The target is a PLAT domain-containing protein from Bacteroidales: MTRSTVSSCHSLKIIPLSRVSRFARIKSRVVMLILGSEDDAVAVPGSVKVSTTSDNGIIKKKITFERSDVSDSTADALEGYKVSRLIATYVDESGKRRVAGSPDWPLSLDYSIGDGVFSVTLQGEDTAPDAFLMD

The starting binder is an antibody Fv: VH: EVQLVQSGAEVKKPGESLKISCKGSGYINPNTLIGWVRQMPGKGLEWMGIIYLSLSEYRYSPSFQGQVTISADKSITTAYLQWSSLKASDTAMYYCARYDTHSQPYYLDLWGQGTLVTVSS VL: DIVMTQTPLSSPVTLGQPASISCRSSQSLVILSGKNLLSWLQQRPGQPPRLLIYEGSNRNSGVPDRFSGSGAGTDFTLKISRVEAEDVGVYYCMQDIEPPFTFGGGTKVEIK

Predicted starting complex, target first:
Amino acid sequence: MTRSTVSSCHSLKIIPLSRVSRFARIKSRVVMLILGSEDDAVAVPGSVKVSTTSDNGIIKKKITFERSDVSDSTADALEGYKVSRLIATYVDESGKRRVAGSPDWPLSLDYSIGDGVFSVTLQGEDTAPDAFLMD
Amino acid sequence: EVQLVQSGAEVKKPGESLKISCKGSGYINPNTLIGWVRQMPGKGLEWMGIIYLSLSEYRYSPSFQGQVTISADKSITTAYLQWSSLKASDTAMYYCARYDTHSQPYYLDLWGQGTLVTVSS
Amino acid sequence: DIVMTQTPLSSPVTLGQPASISCRSSQSLVILSGKNLLSWLQQRPGQPPRLLIYEGSNRNSGVPDRFSGSGAGTDFTLKISRVEAEDVGVYYCMQDIEPPFTFGGGTKVEIK
């Protein structure tokens, strides 16, 4: 019953729900309009991992990445996201931009510092796989 | 050259309706967002809300929700600000401004000349 | 809502002398890319505002290099190295990070 996948992705962006002006799911796609900043994660290349675990209709989502620039500026930004309800977008292995999280099923962020990097985790639950972002 | 040209000054009485316009000229990105900013006499700037011209999607500042209507006509690249019943406290200069959508994050990089609205008994 | 606090309210300056304007936000304006989402606007008498500085320190096109922005996080400064007659007006800071977008109260620069 439990199934897990892990994929390497890129071009990760993090968006607080306070900056989302419209979010509409149409089958497997999402129309999303953002008012304010969407923030490039500026992840260490190759460090973005997207994983899902499916169990009895609940999908547990986890996105991890690293930042090599351990600095006060990066920490301040991460602390702001840590207290926010979030959506993320990323480009999957097939080149499609995906959407993780939603207003009803937001992601949360946590991080740690070790071995000279920030290790950052976005996680949450959902009832559906990550949607495709519509133009 | 890209410009935002606003409709002319208005002198109105309380209770009257009013619709003012902000027309883009030159190249206007289809994903352009137009913001409205109020400046009351002798006061600072207040963000009123924003609209996506191409999608007619809008968002109001909480302070202005229900006080005005923001709308657009994308076929003529025009945004509007409208009151159904003006009050004397609506006397102000109203600016439209463009958010540059070629880069994130957005900035108010182009401003209209302003529309003075005077509401007096 | 993010509160933007500007000081001073008025800055009378002798021509050719520097001016310095402070802006403080109630929340950090830095994002993961390291950008600080703060703008400085100039409003000359009788004119609409115009963008001087974006992302805390970047001059907009056509803005003289006597204008400079600095600061990070919650504390920002606009400096005019040598004030000219055309610099008279009101200067506003504005946070660009999230709606409702908010402005500082303004600083009037005038020639004494």

Numbering runs sequentially along each chain, without an antibody scheme. The site includes the target's Ser18 to Arg22 stretch, a strand and loop from Leu33 to Val42, and a helical patch around Ala77, Leu78 and Tyr81, with Arg67 nearby. All structures and outcomes here are computed predictions, untested by experiment.

## Candidate 1: VL 31 and 98

With VL isoleucine 31 to aspartate and VL glutamate 98 to aspartate in place, the binder is predicted to fall far short of the parent sequence, meaning the best design so far. In the parent, VL Ile31 rests against target Asp39, while VL Glu98 hydrogen-bonds to target Ser18 and forms a salt bridge with Arg19. The mutant has no reliable pose, so repulsion between the new VL Asp31 and target Asp39 is only a guess. Both mutations are dropped.

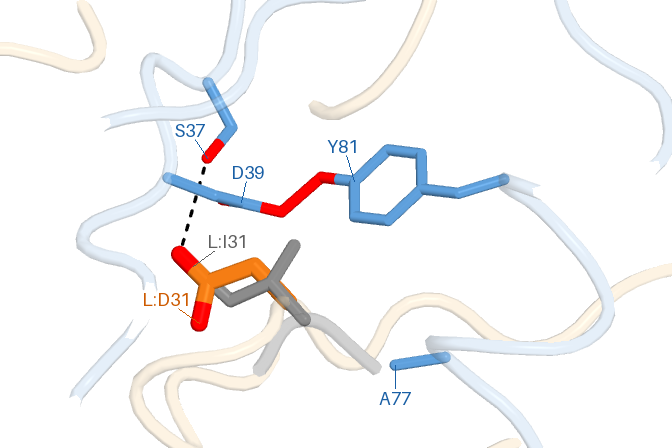
VL isoleucine 31 (gray) to aspartate (orange), with target Ser37, Asp39, Ala77 and Tyr81 in blue. Each close-up shows one of several predicted models, with close polar atoms joined by dashes; a bond that most other predictions lack is treated as absent in the text.

## Candidate 2: VL 97

Honestly, the VL isoleucine 97 to leucine mutant looks like a wash in the prediction. Either residue touches target Arg19 and hydrogen-bonds to it through the CDR-L3 backbone, which may explain the tolerance. A backbone bond to target Ser37 disappears without evident cost. Isoleucine stays.

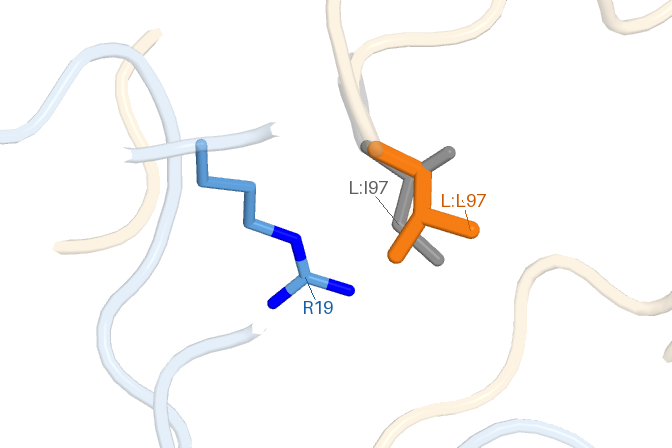
VL isoleucine 97 to leucine, beside target Arg19.

## Candidate 3: VH 106 and VL 31

Computed for VH tyrosine 106 to threonine plus VL isoleucine 31 to histidine: much weaker binding. Beforehand, VH Tyr106 only grazes target Gly36, and VL Ile31 leans on target Asp39. Afterward, the Fv cannot be placed with confidence. VL 31 also changes in candidate 1, which makes it a suspect, but neither pair isolates it. The parent sequence stands.

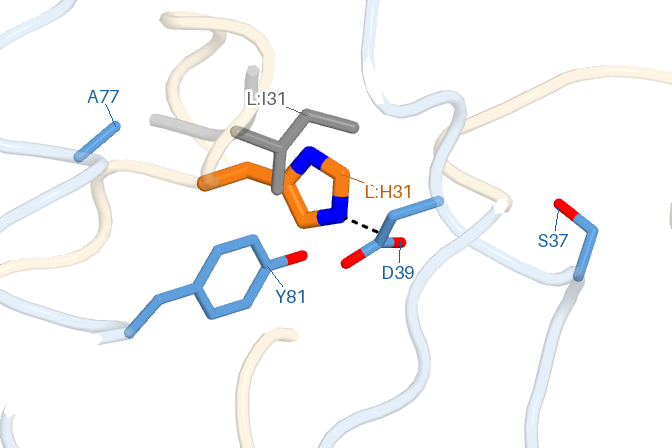
VL isoleucine 31 to histidine, with target Ser37, Asp39, Ala77 and Tyr81.

## Candidate 4: VH 33

There is reason to expect that VH leucine 33 to tryptophan makes binding stronger. The leucine in CDR-H1 contacts target Leu35, whereas tryptophan spans target Leu33 and Leu35. The broad indole plausibly buries more of this hydrophobic surface, enough to outweigh the lost backbone hydrogen bonds from VL Leu32 and Ser33 to target Asp39. This becomes the parent sequence.

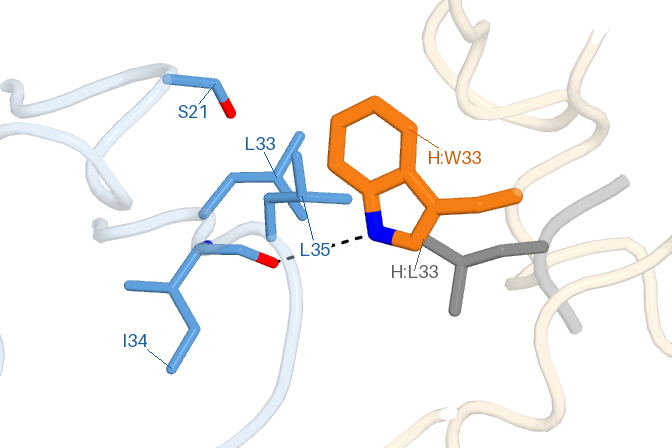
VH leucine 33 to tryptophan, with target Ser21, Leu33, Ile34 and Leu35.

## Candidate 5: VH 29 and VL 98

With VH asparagine 29 to phenylalanine and VL glutamate 98 to aspartate, the modelled binder appears to match the parent sequence. Neither residue at VH 29 holds a lasting contact with the target, and the shorter acid at VL 98 still hydrogen-bonds to target Ser18. That tolerance points toward VL Asp31 as the trouble in candidate 1, although the background differs. Neither mutation is kept.

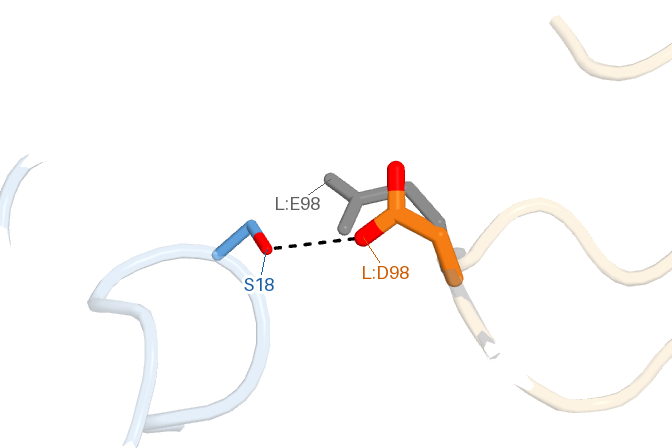
VL glutamate 98 to aspartate, beside target Ser18.

## Candidate 6: VH 101 and VL 31

The mutant combining VH threonine 101 to aspartate with VL isoleucine 31 to leucine looks like an improvement in predicted binding. VH 101 has no consistent target contact before or after, and VL Leu31 lies against target Asp39 as isoleucine does.

The difference shows up next door: VL Leu32 and Ser33 regain their backbone hydrogen bonds to target Asp39, and the serine side chain bonds to it too. Leucine branches farther from the backbone and may let CDR-L1 settle better, but the credit cannot be divided. Both mutations carry forward.

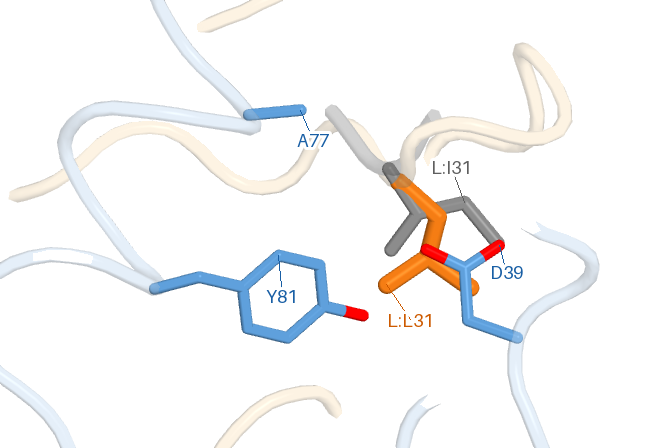
VL isoleucine 31 to leucine, with target Asp39, Ala77 and Tyr81.

## Candidate 7: VH 59 and 106

Computed for VH arginine 59 to methionine plus VH tyrosine 106 to serine: essentially unaltered binding. Methionine trades arginine's hydrogen bond to the target Ser18 backbone for packing against target Arg19, Val20, Ser21 and Leu35. The small serine gives up tyrosine's contact with target Gly36 and Ser37, and VH Trp33 loses touch with target Ser21. Gains and losses may simply cancel, and the parent sequence is retained.

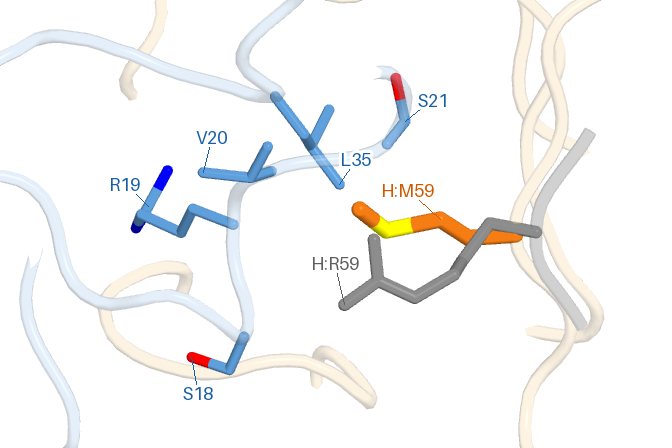
VH arginine 59 to methionine, with target Ser18, Arg19, Val20, Ser21 and Leu35.

## Candidate 8: VH 106 and VL 37

There is reason to expect that VH tyrosine 106 to aspartate, together with VL leucine 37 to arginine, strengthens binding. In CDR-H3, the aspartate stays against target Gly36 and Ser37 and adds hydrogen bonds to the serine's backbone and side chain. A compact carboxylate is a natural acceptor for such a polar loop.

VL Leu37 only brushes target Arg19, and its replacement finds no regular partner on the target. Elsewhere, VH Trp33 now meets target Ile34, and VH Tyr99 hydrogen-bonds to target Arg19. The aspartate offers the more direct explanation, though the arginine could act indirectly. Both join the parent sequence.

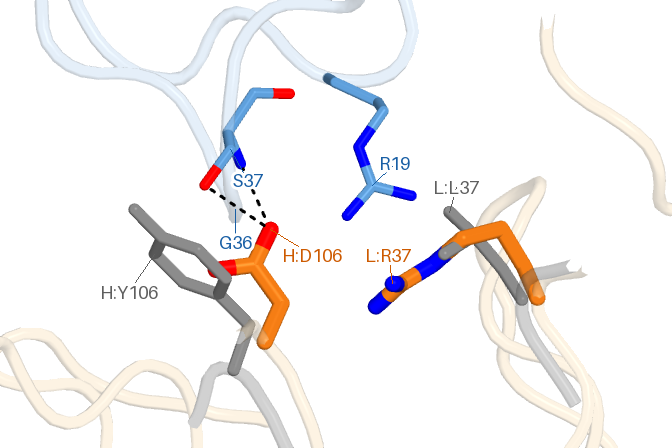
VH tyrosine 106 to aspartate and VL leucine 37 to arginine, with target Arg19, Gly36 and Ser37.

## Candidate 9: VL 32 and 33

With VL leucine 32 to histidine and VL serine 33 to histidine in place, the binder is predicted to underperform the parent sequence badly. VL Leu32 normally nestles among target Ala41, Ala77, Leu78 and Tyr81, while its backbone bonds to Asp39 and Arg67. VL Ser33 hydrogen-bonds to target Asp39 and the Asp40 backbone. Polar imidazole rings probably suit neither the greasy pocket nor the serine's tight network, but there is no trustworthy pose to check. Both are discarded.

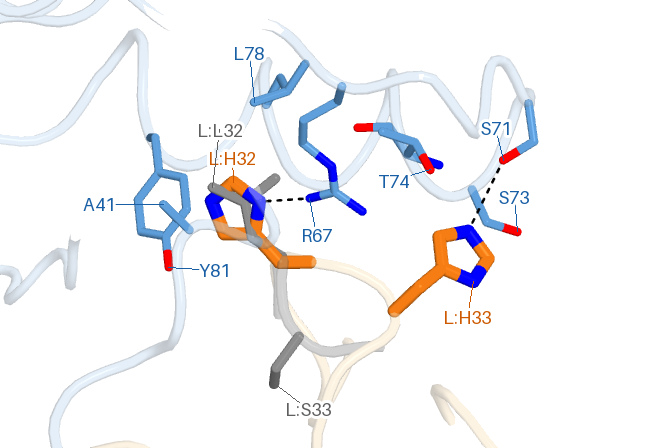
VL leucine 32 and serine 33 each to histidine, with target residues including Ala41, Arg67, Leu78 and Tyr81.

## Candidate 10: VH 57

Honestly, the VH glutamate 57 to tryptophan mutant looks like a step backward as modelled. This CDR-H2 position still lies against target Arg22 and Leu33, and gains packing and a hydrogen bond at Ser21, but the salt bridge to Arg22 is gone. VH Trp33 also loses its hold on target Ile34, and VL Arg37 ends up near the like-charged target Arg19. Extra bulk apparently cannot repay those costs, so glutamate stays.

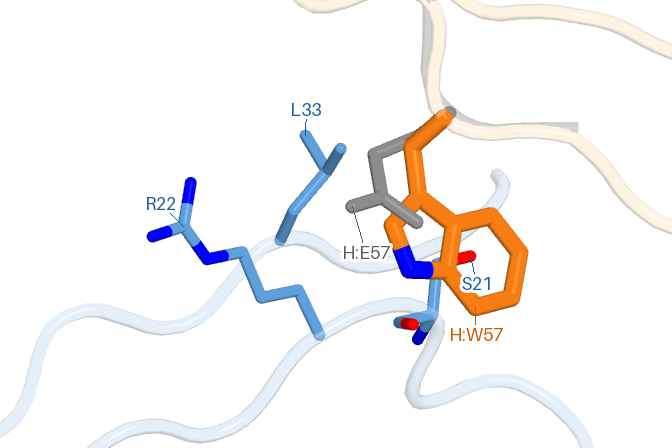
VH glutamate 57 to tryptophan, with target Ser21, Arg22 and Leu33.

## Candidate 11: VL 31 and 32

Computed for VL leucine 31 to valine plus VL leucine 32 to tyrosine: far weaker binding. Valine preserves the contact with target Asp39. Tyrosine loses target Ala77 but reaches Ile14, Phe65 and Leu109, among others, and adds hydrogen bonds.

However, VL Ser28 and Val30 come away from target Asp76 and Ser73 respectively, VL Ser33 loses its backbone bond to target Asp40, and VL Arg37 approaches target Arg19. The larger ring may fit only by displacing its own loop, though valine could share the blame. Neither is kept.

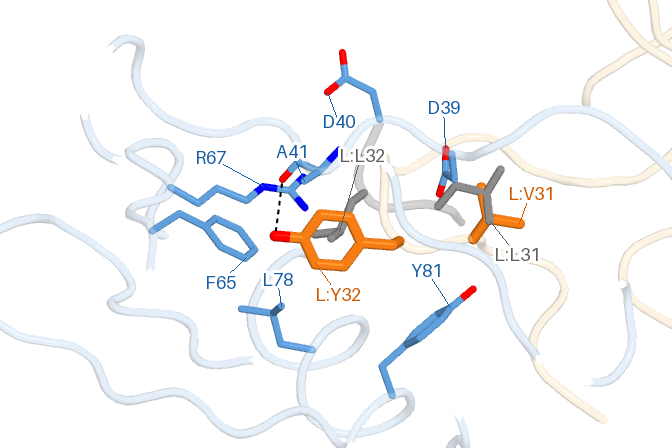
VL leucine 32 to tyrosine and leucine 31 to valine, with target residues including Asp39, Phe65, Arg67 and Tyr81.

## Candidate 12: VH 100 and VL 101

VH aspartate 100 to leucine with VL phenylalanine 101 to asparagine is expected to make binding much weaker. VH Asp100 only skims target Gly36, while VL Phe101 presses on target Leu35, and neither replacement keeps a stable contact. VH Tyr99 also loses its bond to target Arg19, despite gains nearby at target Ser18 and Val20. Removing an aromatic neighbor of target Leu35 is a plausible cause, but it is not tested alone. The parent sequence stands.

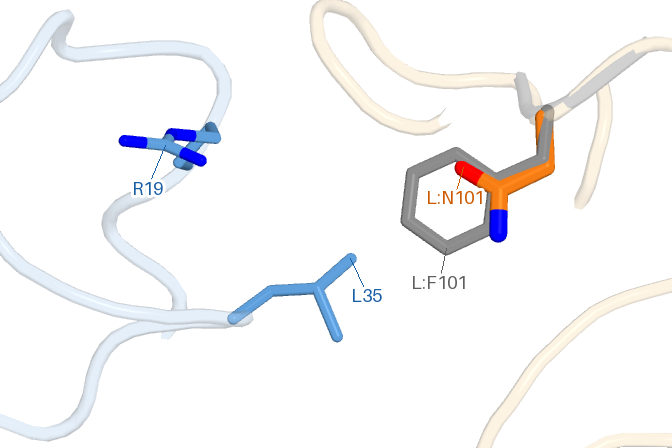
VL phenylalanine 101 to asparagine, with target Arg19 and Leu35.

## Candidate 13: VH 52 and 99

With VH tyrosine 52 to valine and VH tyrosine 99 to phenylalanine, predicted binding falls well below that of the parent sequence. Valine scarcely reaches target Leu33, where the tyrosine rests. Phenylalanine lacks the hydroxyl for bonding to target Arg19 and also slips off Leu35. VH Trp33 and Asp106 lose contacts too, suggesting a wider loosening that either mutation could cause. Both are dropped.

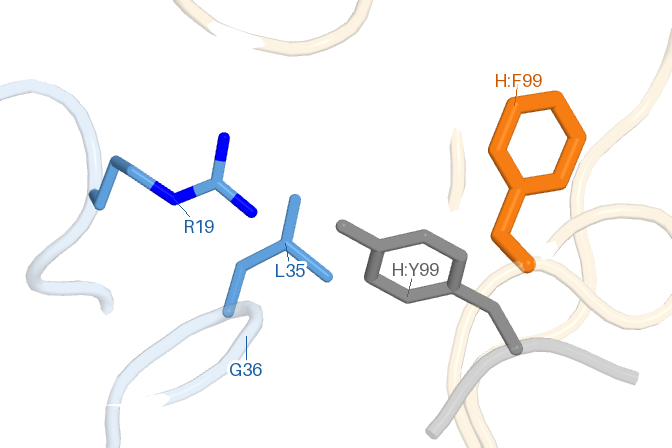
VH tyrosine 99 to phenylalanine, with target Arg19, Leu35 and Gly36.

## Candidate 14: VL 32

The VL leucine 32 to aspartate mutant looks like a large step backward in the prediction. No dependable pose emerges, but this single mutation shows that the position matters in itself. A short, charged side chain presumably cannot replace leucine among target Ala41, Ala77, Leu78 and Tyr81, and it may repel target Asp39. Leucine stays.

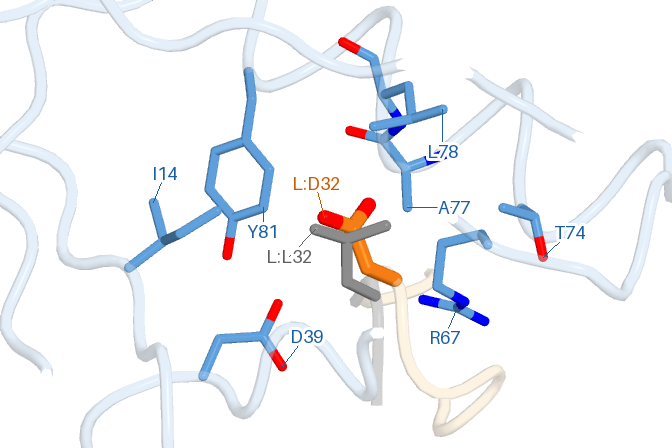
VL leucine 32 to aspartate, overlaid on the parent's pose, with target residues including Asp39, Arg67, Leu78 and Tyr81.

## What this target wants

Candidate 8 is the best overall and is predicted to bind far better than the start. It carries VH Trp33, Asp101 and Asp106 with VL Leu31 and Arg37: VH: EVQLVQSGAEVKKPGESLKISCKGSGYINPNTWIGWVRQMPGKGLEWMGIIYLSLSEYRYSPSFQGQVTISADKSITTAYLQWSSLKASDTAMYYCARYDDHSQPDYLDLWGQGTLVTVSS VL: DIVMTQTPLSSPVTLGQPASISCRSSQSLVLLSGKNRLSWLQQRPGQPPRLLIYEGSNRNSGVPDRFSGSGAGTDFTLKISRVEAEDVGVYYCMQDIEPPFTFGGGTKVEIK

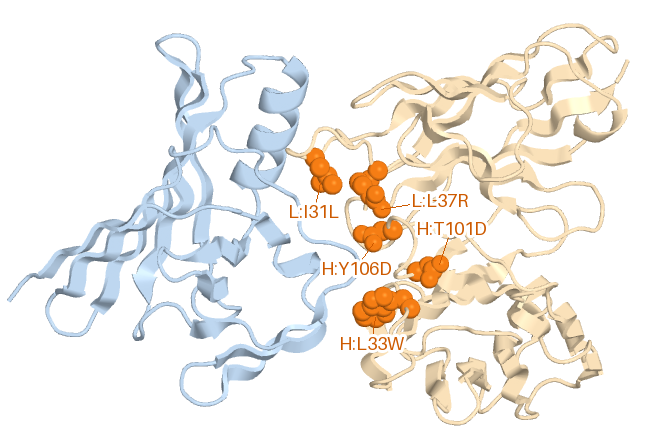
The final complex, with the target pale blue, the binder pale orange and the side chains changed from the start as orange spheres.

The predictions favor a largely aromatic cover over target Leu33 and Leu35, built from VH Trp33, Ile50, Tyr52 and Tyr99 plus VL Phe101. Around it they favor matched polar partners: VH Glu57 for target Arg22, the VH Tyr99 hydroxyl for target Arg19, and VH Asp106 for target Ser37. In CDR-L1, they favor leucine at VL 31 and 32 and a small serine at VL 33, holding target Asp39 and the hydrophobic patch beside it.

They argue against an acid at VL 32 and against trading the VH 57 salt bridge for bulk. Less certainly, because the evidence comes from paired mutations, they also disfavor polar residues at VL 31, rings at VL 32 or 33, and shrinking the aromatic cover.